User: The target is UPF0235 protein A2544_00525, from Bacteria candidate phyla: MKVFVKAKPNAKENKIIPPPLRLVPENEEWYTVSVKEPPIESRANEAITKLLAEHFKVSRSQVRLISGATSKRKVFEIRK

The starting antibody Fv, numbered sequentially along each chain, is: VH: QITLKESGPTLVKPTQTLTLTCTVSGFSLTDYEIHWIRQPPGKALEWLGVIGKKFNKFYNAAFMSRLTITKDNSKNQVVLTMNNMDPVDTATYYCARYGDKGIPFAYWGQGTLVTVSS VL: DIQMTQSPSSLSASVGDRVTITCKASQDILDWLAWYQQKPGKAPKLLIYDADTRATGVPDRFSGSGYGTDFTFTISSLQPEDIATYFCQQQMFVPVTFGQGTKLEIK

Predicted complex (target, then binder):
């Protein structure tokens, strides 16, 4: 399963906002994921991975970043 | 080398139907949606609607009663049809596409001015 | 529909000036905001998306900020080629909506 993420690093709290209701079906459904970690190296990406694992109730090893390591718009793969 | 180009009449009489064609190249309509957006002279852009890669459509409610968007993937063409044209519909009409990963309107046609007058 | 209100509607500035334009959304759009430049007779050009991210090839004098309802677009040092109209746009909800534009002129 692919999960599309808009990252918000340097946030005051760790938070996942589910995709907003959209009437245009061709856009991917983007989660907004806020993390306290800075947007440098792998810190924010690892924090997002942990938050996604908790949200989808899977282990961290089941969540893999597949695109956008240095981008705000990221794609993760979740094996269930 | 992604391009979009609008074509069709530049002058339409009131009550007539406008038909505009967006011809695309450098990408496939099976992979990307196409939006129609217009701009009345000196005014804000107005989103008209979108046709998706799977032929699903959404229209702005303000235009929904007279607006139809269709496409032909094999011809690389998206067609806007707007019925019952009025002088207030005078505008430059654009087709546009999102960028990759949903980046908003990264690609625009040059636009075509459609004048609605007697 | 989400109304996008820009301020000011026009402004005049000198080369080298810092220029600031604001955009207010009628409801929370998180960071789903873009800024466009439009020169006369031309299609809009995407400058900023996700409120603060420059599109590819956009000079770093262009920047954006904001989250929620209040957004700011800045040109750090105005250049002669920056004469244009600038629009904000929300991407969160259909219909996609645009600000009325800010016409920027050089003194």
């Amino acid at each position: 399963m692919k999960v599309f993420v808009k990252a918000k690093p340097n946030a005051k709290e760790n938070k996942i906002i589910p995709p907003p209701l959209r009437l245009v079906p061709e856009n991917e459904e983007w989660y907004t994921v806020s993390v306290k970690e800075p947007p440098i190296e792998s810190r924010a990406n690892e924090a997002i991975t942990k938050l996604l694992a908790e949200h989808f109730k899977v282990s961290r090893s089941q969540v893999r970043l597949i695109s956008g390591a240095t981008s705000k718009r990221k794609v993760f793969e979740i094996r269930k | 080398q992604i391009t979009l180009k609008e074509s069709g009449p530049t002058l339409v009489k009131p009550t007539q139907t406008l038909t505009l064609t967006c011809t695309v190249s450098g990408f496939s309509l099976t992979d990307y949606e196409i939006h129609w957006i217009r701009q009345p002279p000196g005014k804000a852009l107005e989103w008209l609607g979108v046709i998706g890669k799977k032929f699903n459509k959404f229209y702005n409610a303000a235009f929904m009663s007279r607006l139809t968007i269709t496409k032909d993937n094999s011809k690389n063409q998206v067609v806007l049809t707007m019925n019952n044209m009025d002088p207030v519909d005078t505008a430059t009409y654009y087709c546009a596409r999102y960028g990759d990963k949903g980046i908003p309107f990264a690609y625009w046609g040059q636009g075509t001015l459609v004048t609605v007058s007697s | 529909d989400i109304q996008m209100t820009q301020s000011p509607s026009s402004l005049s500035a000198s080369v080298g000036d810092r220029v600031t334009i604001t955009c207010k959304a009628s409801q929370d759009i998180l960071d789903w905001l873009a800024w466009y430049q439009q020169k006369p007779g031309k299609a809009p050009k995407l400058l900023i998306y996700d409120a603060d991210t420059r599109a590819t090839g956009v000079p770093d004098r262009f920047s954006g900020s904001g989250y929620g309802t209040d957004f700011t677009f800045t040109i750090s040092s105005l250049q002669p080629e920056d004469i244009a109209t600038y629009f904000c746009q929300q991407q969160m909800f259909v219909p996609v909506t645009f600000g009325q534009g800010t016409k920027l002129e050089i003194k």

Reply: Every structure and outcome here is a computed prediction, with no lab measurement behind it.

User: The first round pairs heavy-chain K53Y in CDR-H2 with light-chain D31Q in CDR-L1. The lysine grazes target E26, and the aspartate forms salt bridges with target K6 and K72. Is predicted binding up, down or flat?

Reply: Far down, with no reliable placement of the antibody. Losing a negative charge beside the target's lysines is a plausible cause, though either mutation could contribute. The starting design remains the template, the best so far, on which each round builds.

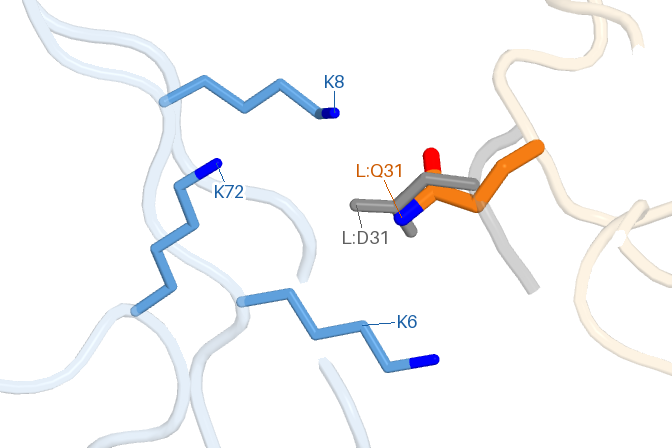
Light-chain D31Q, with the old side chain gray, the new one orange, and target K6, K8 and K72 blue. Throughout, dashed lines are the polar contacts of just the one model drawn; the text counts only contacts that most of the models share.

User: Heavy-chain F58, in CDR-H2, rests on target P25, and light-chain W32, in CDR-L1, lies against target K6 and W30. Tell me what F58A with W32Y does to predicted affinity.

Reply: It lowers it, and the modelled complex is too uncertain to read. Both mutations shrink an aromatic side chain, so lost packing is a likely explanation. Neither is kept.

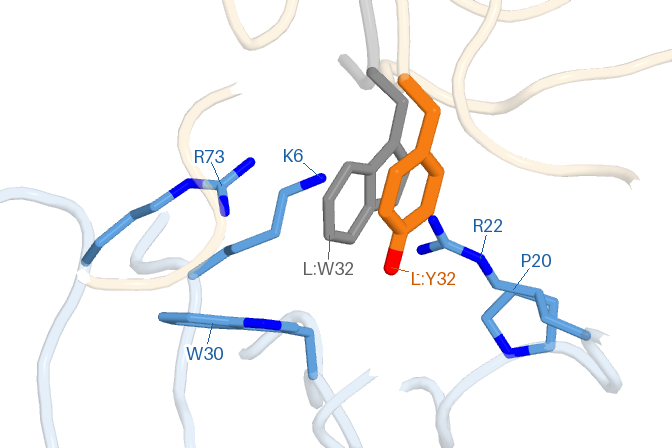
Light-chain W32Y with target K6, P20, R22, W30 and R73.

User: What is the expected outcome of heavy-chain I103W in CDR-H3 with light-chain M92Y in CDR-L3? The isoleucine just reaches target R73, and the methionine sits against target P20.

Reply: Probably improved binding, so both enter the template. The tryptophan still only brushes target R73, and the tyrosine stays on target P20. Heavy-chain K53 settles against target E26, while light-chain V94 leaves target V24. Aromatic rings stack well on proline, which may favor the tyrosine, but this round cannot separate the mutations.

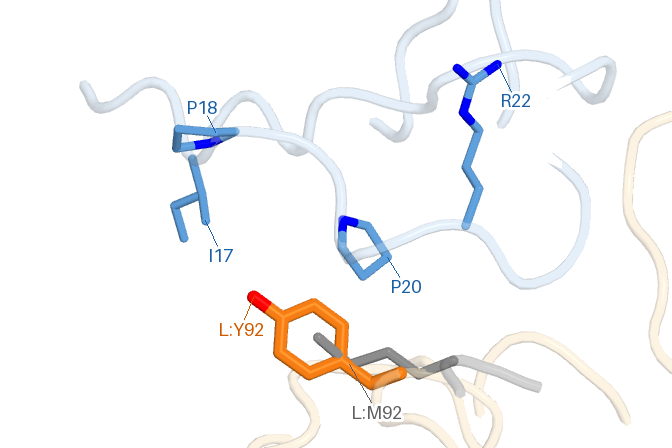
Light-chain M92Y with target I17, P18, P20 and R22.

User: Heavy-chain E33, in CDR-H1, now touches target V24. Suppose someone swaps in E33Y. Is that a predicted upgrade?

Reply: No, more of a wash, and the template stands. The antibody shifts, placing the tyrosine on target P25 and E26. Heavy-chain H35 and Y98 pick up target E26, and light-chain W32 reaches target N27, but heavy-chain K53 and F58 lose their packing against target E26 and L23, respectively. The gains and losses seem to cancel.

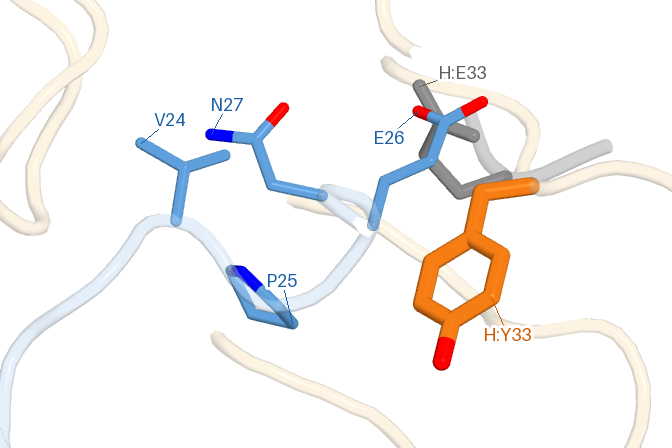
Heavy-chain E33Y with target V24, P25, E26 and N27.

User: This round combines heavy-chain G102Q with the reversal W103I. Both existing CDR-H3 residues only skim target R73. Does modelled binding go up, go down or stay flat?

Reply: Up, and both are carried forward. The glutamine lies against target N27 and makes a backbone hydrogen bond to target R73, while the isoleucine remains peripheral. Heavy-chain K101 and light-chain Q91 gain hydrogen bonds to target S67 and R73, respectively. The glutamine's reach may explain the gain, although removing the bulky tryptophan could also help the loop settle.

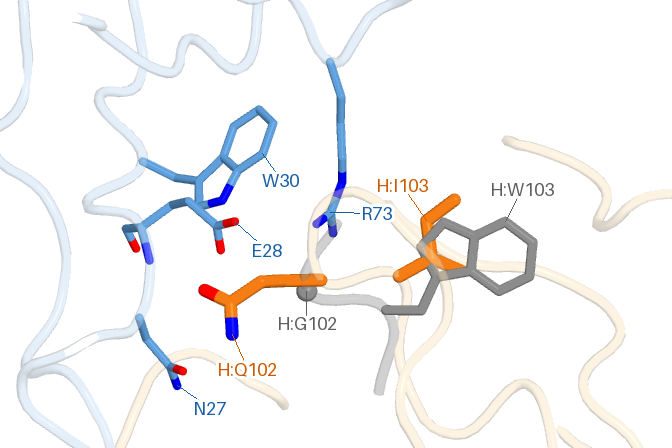
Heavy-chain G102Q and W103I with target N27, E28, W30 and R73.

User: Heavy-chain G52, in CDR-H2, has faint contact with target V24 and E26, and light-chain V94, in CDR-L3, leans on target L23. Tell me what G52W with V94S does to computed affinity.

Reply: It lowers it sharply, so both are dropped. The tryptophan covers target P25 and E26 and hydrogen-bonds to the proline's backbone, and the serine's backbone pairs with that of target R22. However, heavy-chain K53 and K54 lose their backbone hydrogen bonds to target E26. The large ring may wedge the loops apart, though the serine also gives up nonpolar contact.

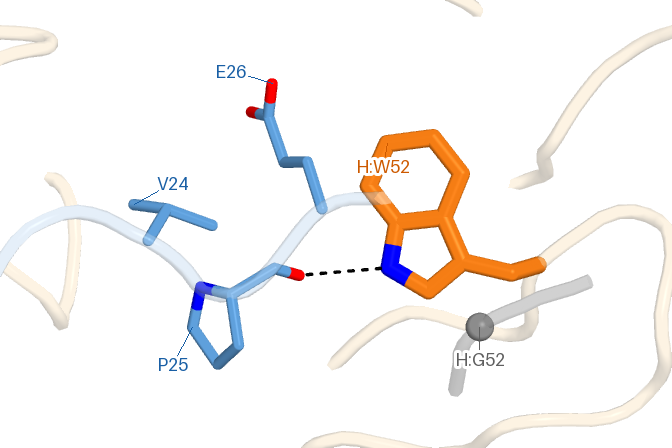
Heavy-chain G52W with target V24, P25 and E26.

User: Light-chain D50, in CDR-L2, nestles against target K6 and K72, with salt bridges to target K6 and R73 and a backbone hydrogen bond to target K72. What is the expected outcome of D50E?

Reply: Probably greatly diminished binding, and no dependable arrangement emerges. Glutamate keeps the charge but adds a methylene, which suggests that this basic cluster needs an acid of just the aspartate's length. The template keeps it.

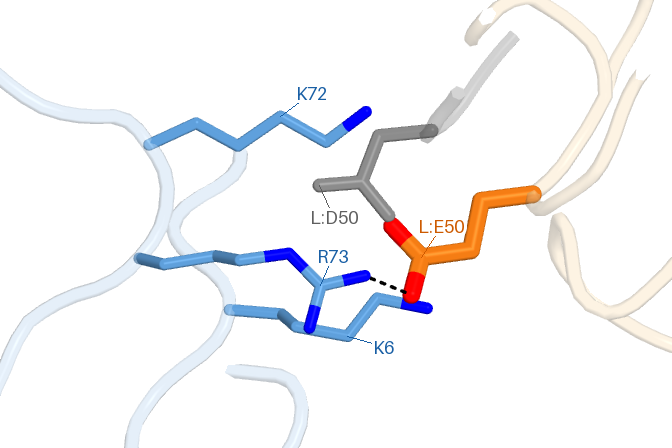
Light-chain D50E with target K6, K72 and R73.

User: Suppose light-chain W32Y goes in alone, where the tryptophan now contacts target K6, P20 and W30. Would that be an upgrade in the predictions?

Reply: No, a large downgrade, so the tryptophan stays. Tyrosine holds on to target K6 and P20 but misses target W30, and heavy-chain N56 slips off target V24. The smaller ring apparently cannot span the surface that the indole covers.

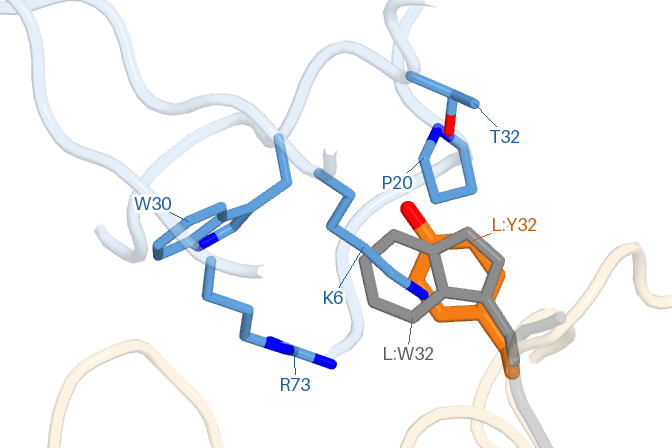
Light-chain W32Y with target K6, P20, W30, T32 and R73.

User: Light-chain L30, in CDR-L1, lies across target I17 and T32. Up, down or flat for predicted binding after L30Q?

Reply: Flat, leaving the template as it is. Glutamine exchanges the leucine's packing for a hydrogen bond to target T32. With a nonpolar side chain and a hydroxyl close together, this patch seems to accept either kind of contact.

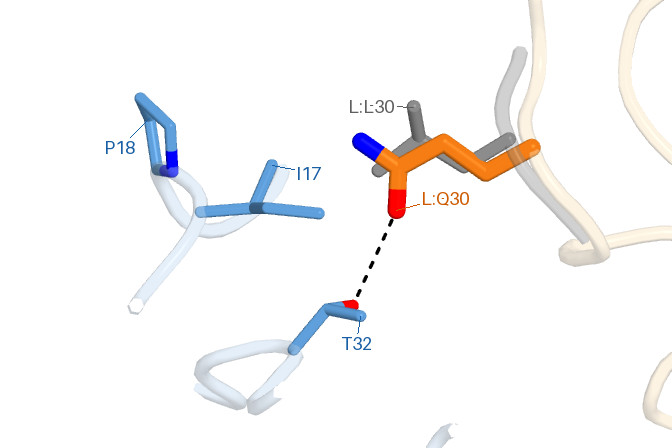
Light-chain L30Q with target I17, P18 and T32.

User: Heavy-chain N56, in CDR-H2, runs along target V24, P25 and E26 and hydrogen-bonds to that glutamate. Tell me what N56K does to modelled affinity.

Reply: It raises it, and the lysine joins the template. It lies along target P25 and E26, with a backbone hydrogen bond to the latter. Heavy-chain E33, H35 and V50 close around target V24, while heavy-chain W47 and F58 release target L23. A positive charge should suit this acidic loop, but the new lysine shows no salt bridge, so better seating of the loop may matter as much.

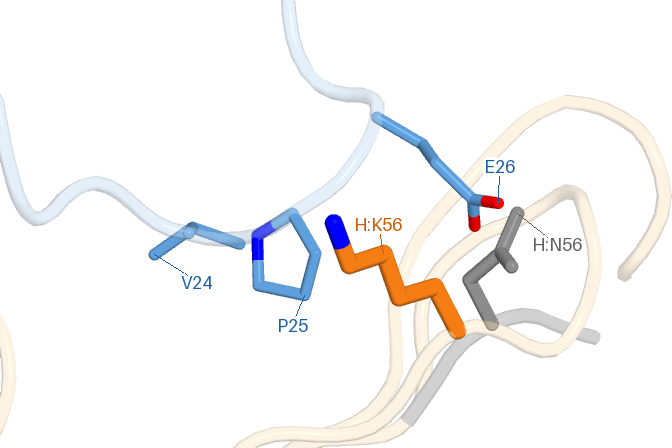
Heavy-chain N56K with target V24, P25 and E26.

User: What is the expected outcome of heavy-chain F58A with heavy-chain Y98E? The phenylalanine contacts target R22 and P25, and the tyrosine, in CDR-H3, contacts target V24.

Reply: Probably diminished binding, and neither is kept. Alanine retains only target P25, and glutamate trades target V24 for a hydrogen bond to target N27. Heavy-chain E33 loses its hold on both target V24 and N27. The new polar contact seems a poor replacement for the aromatic packing, though the cost of each mutation is unclear.

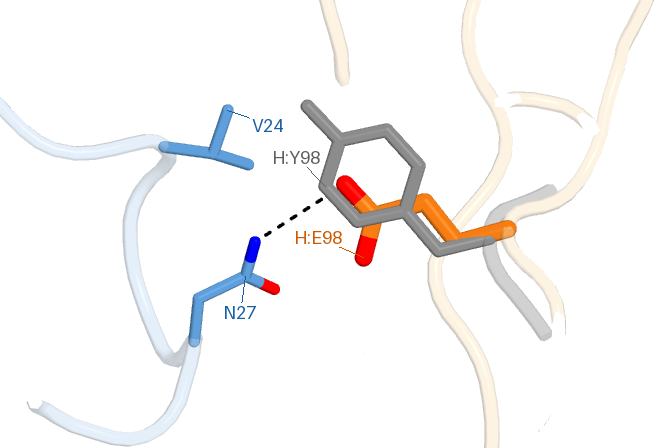
Heavy-chain Y98E with target V24 and N27.

User: Heavy-chain F55, in CDR-H2, makes a backbone hydrogen bond to target E26, and light-chain Y49, in the framework, grazes target R73. Would F55N with Y49A be a predicted upgrade?

Reply: No, it comes out about even, so the template is unchanged. Asparagine preserves the backbone bond, alanine has no consistent target contact, and heavy-chain K101 and I103 move against target R73. Neither ring appears essential, probably because one residue works through its backbone and the other is marginal.

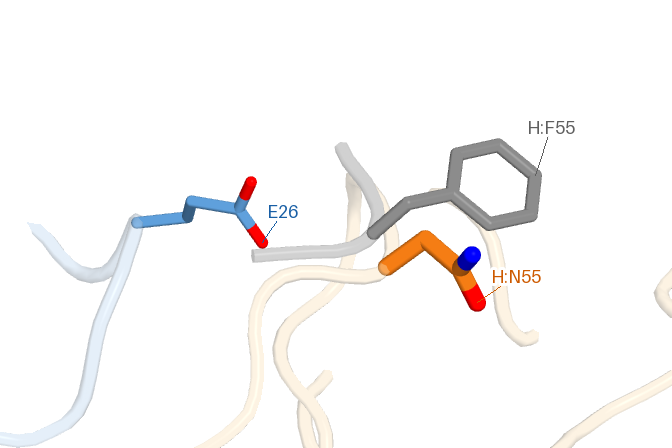
Heavy-chain F55N with target E26.

User: Heavy-chain Q102 touches target N27 and W30, hydrogen-bonds to target E28 and has a backbone bond to target R73. Light-chain W32 covers target K6 and W30. Is computed binding up, down or flat after Q102N with W32R?

Reply: Far down, without a trustworthy structure, and both are discarded. Asparagine may be too short for the glutamine's contacts, and arginine brings positive charge near target K6. Either could be responsible.

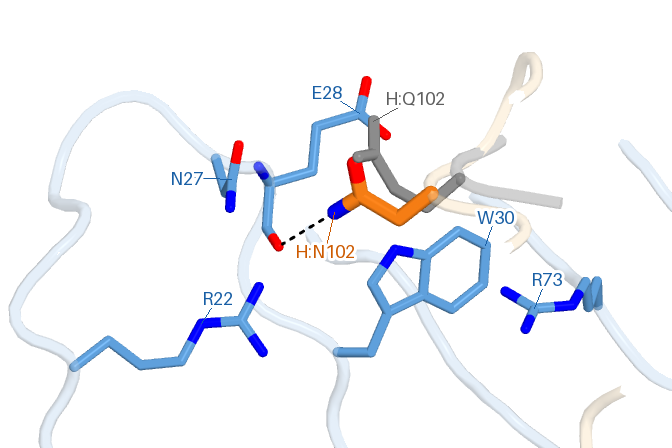
Heavy-chain Q102N with target R22, N27, E28, W30 and R73.

User: Tell me what light-chain W32L does to predicted affinity, replacing that same ring on target K6 and W30.

Reply: It lowers it greatly, and the template holds. Leucine scarcely reaches target K6 and R73 and loses target W30. Light-chain D31 and D50 also lose their salt bridge and backbone hydrogen bond, respectively, to target K72. Being hydrophobic seems insufficient here, as the broad, flat indole may also help position the nearby acids.

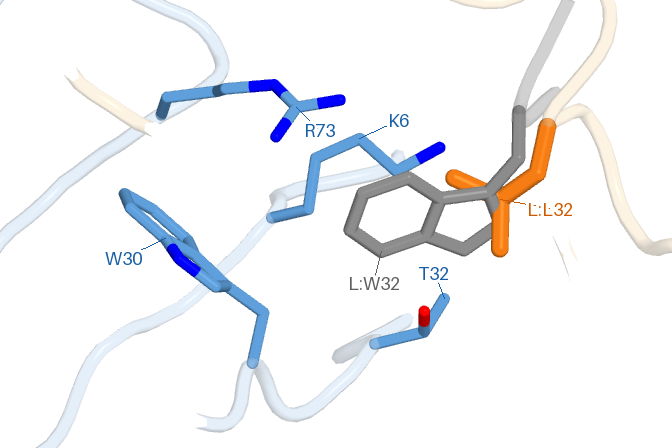
Light-chain W32L with target K6, W30, T32 and R73.

User: Heavy-chain K54, in CDR-H2, meets target E26 through packing and a backbone hydrogen bond, and light-chain Y92 rests on target P20. What is expected from K54N with the reversal Y92M?

Reply: Probably much weaker binding, so neither goes forward. Asparagine still touches target E26 but lacks the backbone bond, and methionine stays on target P20. Heavy-chain K53 loses its salt bridge to target E28, and heavy-chain Y98 leaves target V24. A looser grip on the acidic loop and the missing ring on the proline could both contribute.

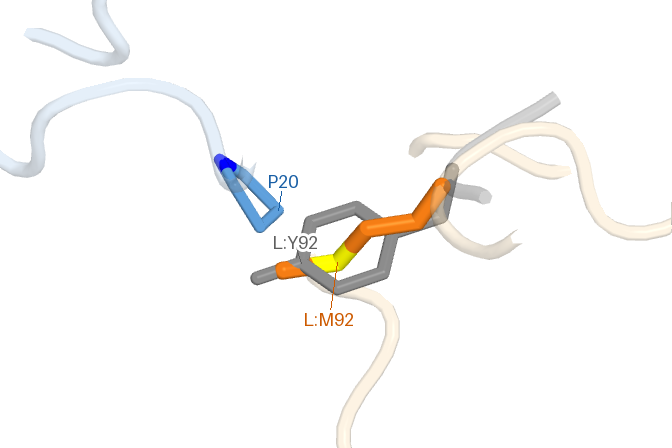
Light-chain Y92M with target P20.

User: Suppose light-chain W32R is the only mutation, again at the contact with target K6 and W30. Is that a modelled upgrade?

Reply: No, a severe downgrade, with no credible docking, and it is set aside. Arginine is therefore damaging even with heavy-chain Q102 intact. It presumably sacrifices the indole's packing while facing repulsion from the target's basic residues.

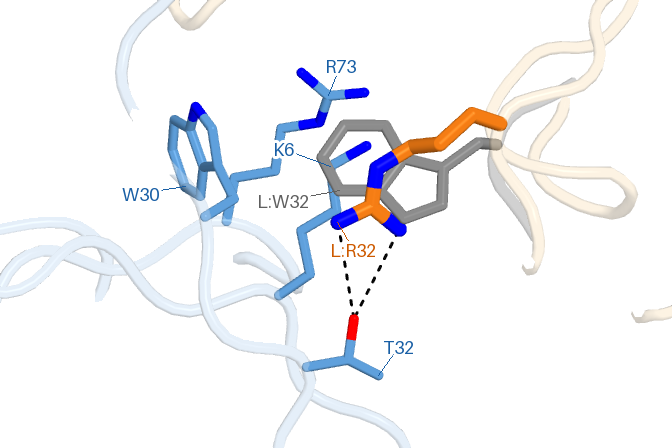
Light-chain W32R with target K6, W30, T32 and R73.

User: Heavy-chain G52 now brushes target P25 and E26, and light-chain L30 sits on target I17 and T32. Up, down or flat for predicted binding after G52P with L30F?

Reply: Far down, and the template stays. The antibody shifts, with proline against target V24 and E26 and phenylalanine keeping only target I17. Light-chain D31 gains a salt bridge to target K8, but heavy-chain K53 loses its bridge to target E28 and heavy-chain H35 leaves target V24. Proline may distort CDR-H2, though the phenylalanine's share is unknown.

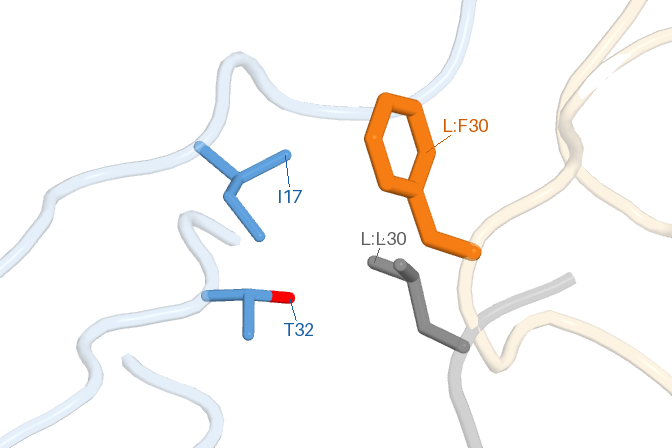
Light-chain L30F with target I17 and T32.

User: Which design is best overall?

Reply: The template carrying heavy-chain G102Q and N56K and light-chain M92Y. It has a confidently modelled interface and is predicted to bind far better than the start: VH: QITLKESGPTLVKPTQTLTLTCTVSGFSLTDYEIHWIRQPPGKALEWLGVIGKKFKKFYNAAFMSRLTITKDNSKNQVVLTMNNMDPVDTATYYCARYGDKQIPFAYWGQGTLVTVSS VL: DIQMTQSPSSLSASVGDRVTITCKASQDILDWLAWYQQKPGKAPKLLIYDADTRATGVPDRFSGSGYGTDFTFTISSLQPEDIATYFCQQQYFVPVTFGQGTKLEIK

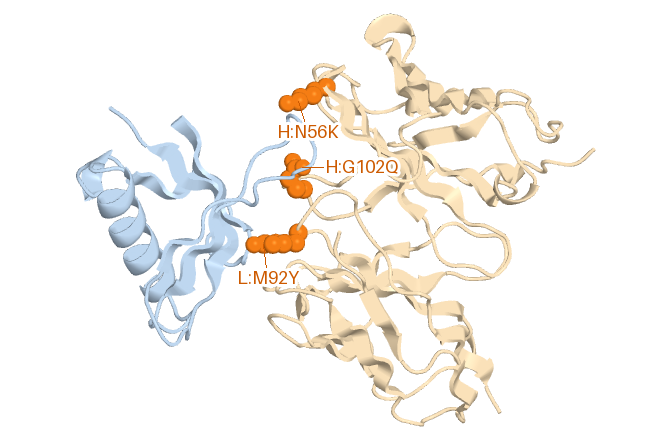
The whole final complex, with the target pale blue, the binder pale orange and side chains that differ from the start as orange spheres.

User: What does this target want from a binder?

Reply: The predictions favor acids facing target K6, K72 and R73, supplied by light-chain D31, D50 and D52, with the short aspartate preferred at position 50. Beside them, light-chain W32 spans target K6 and W30, and tyrosine, leucine and arginine all fall far short.

For the target loop from R22 to E28, they favor a lysine-rich CDR-H2, with backbone hydrogen bonds linking heavy-chain positions 53 to 56 to target E26, and packing around target V24 and P25. Heavy-chain K56 helps on its own. Support for a long polar side chain at heavy-chain 102, and for aromatic rings at light-chain 92 and heavy-chain 58 and 98, comes only from paired mutations.

Heavy-chain 33 and 55 and light-chain 30 and 49 tolerate the replacements seen in the neutral rounds. The predictions argue against replacing light-chain W32 or lengthening light-chain D50 and, less certainly, against crowding heavy-chain G52 or removing the charge from light-chain D31 or heavy-chain K54.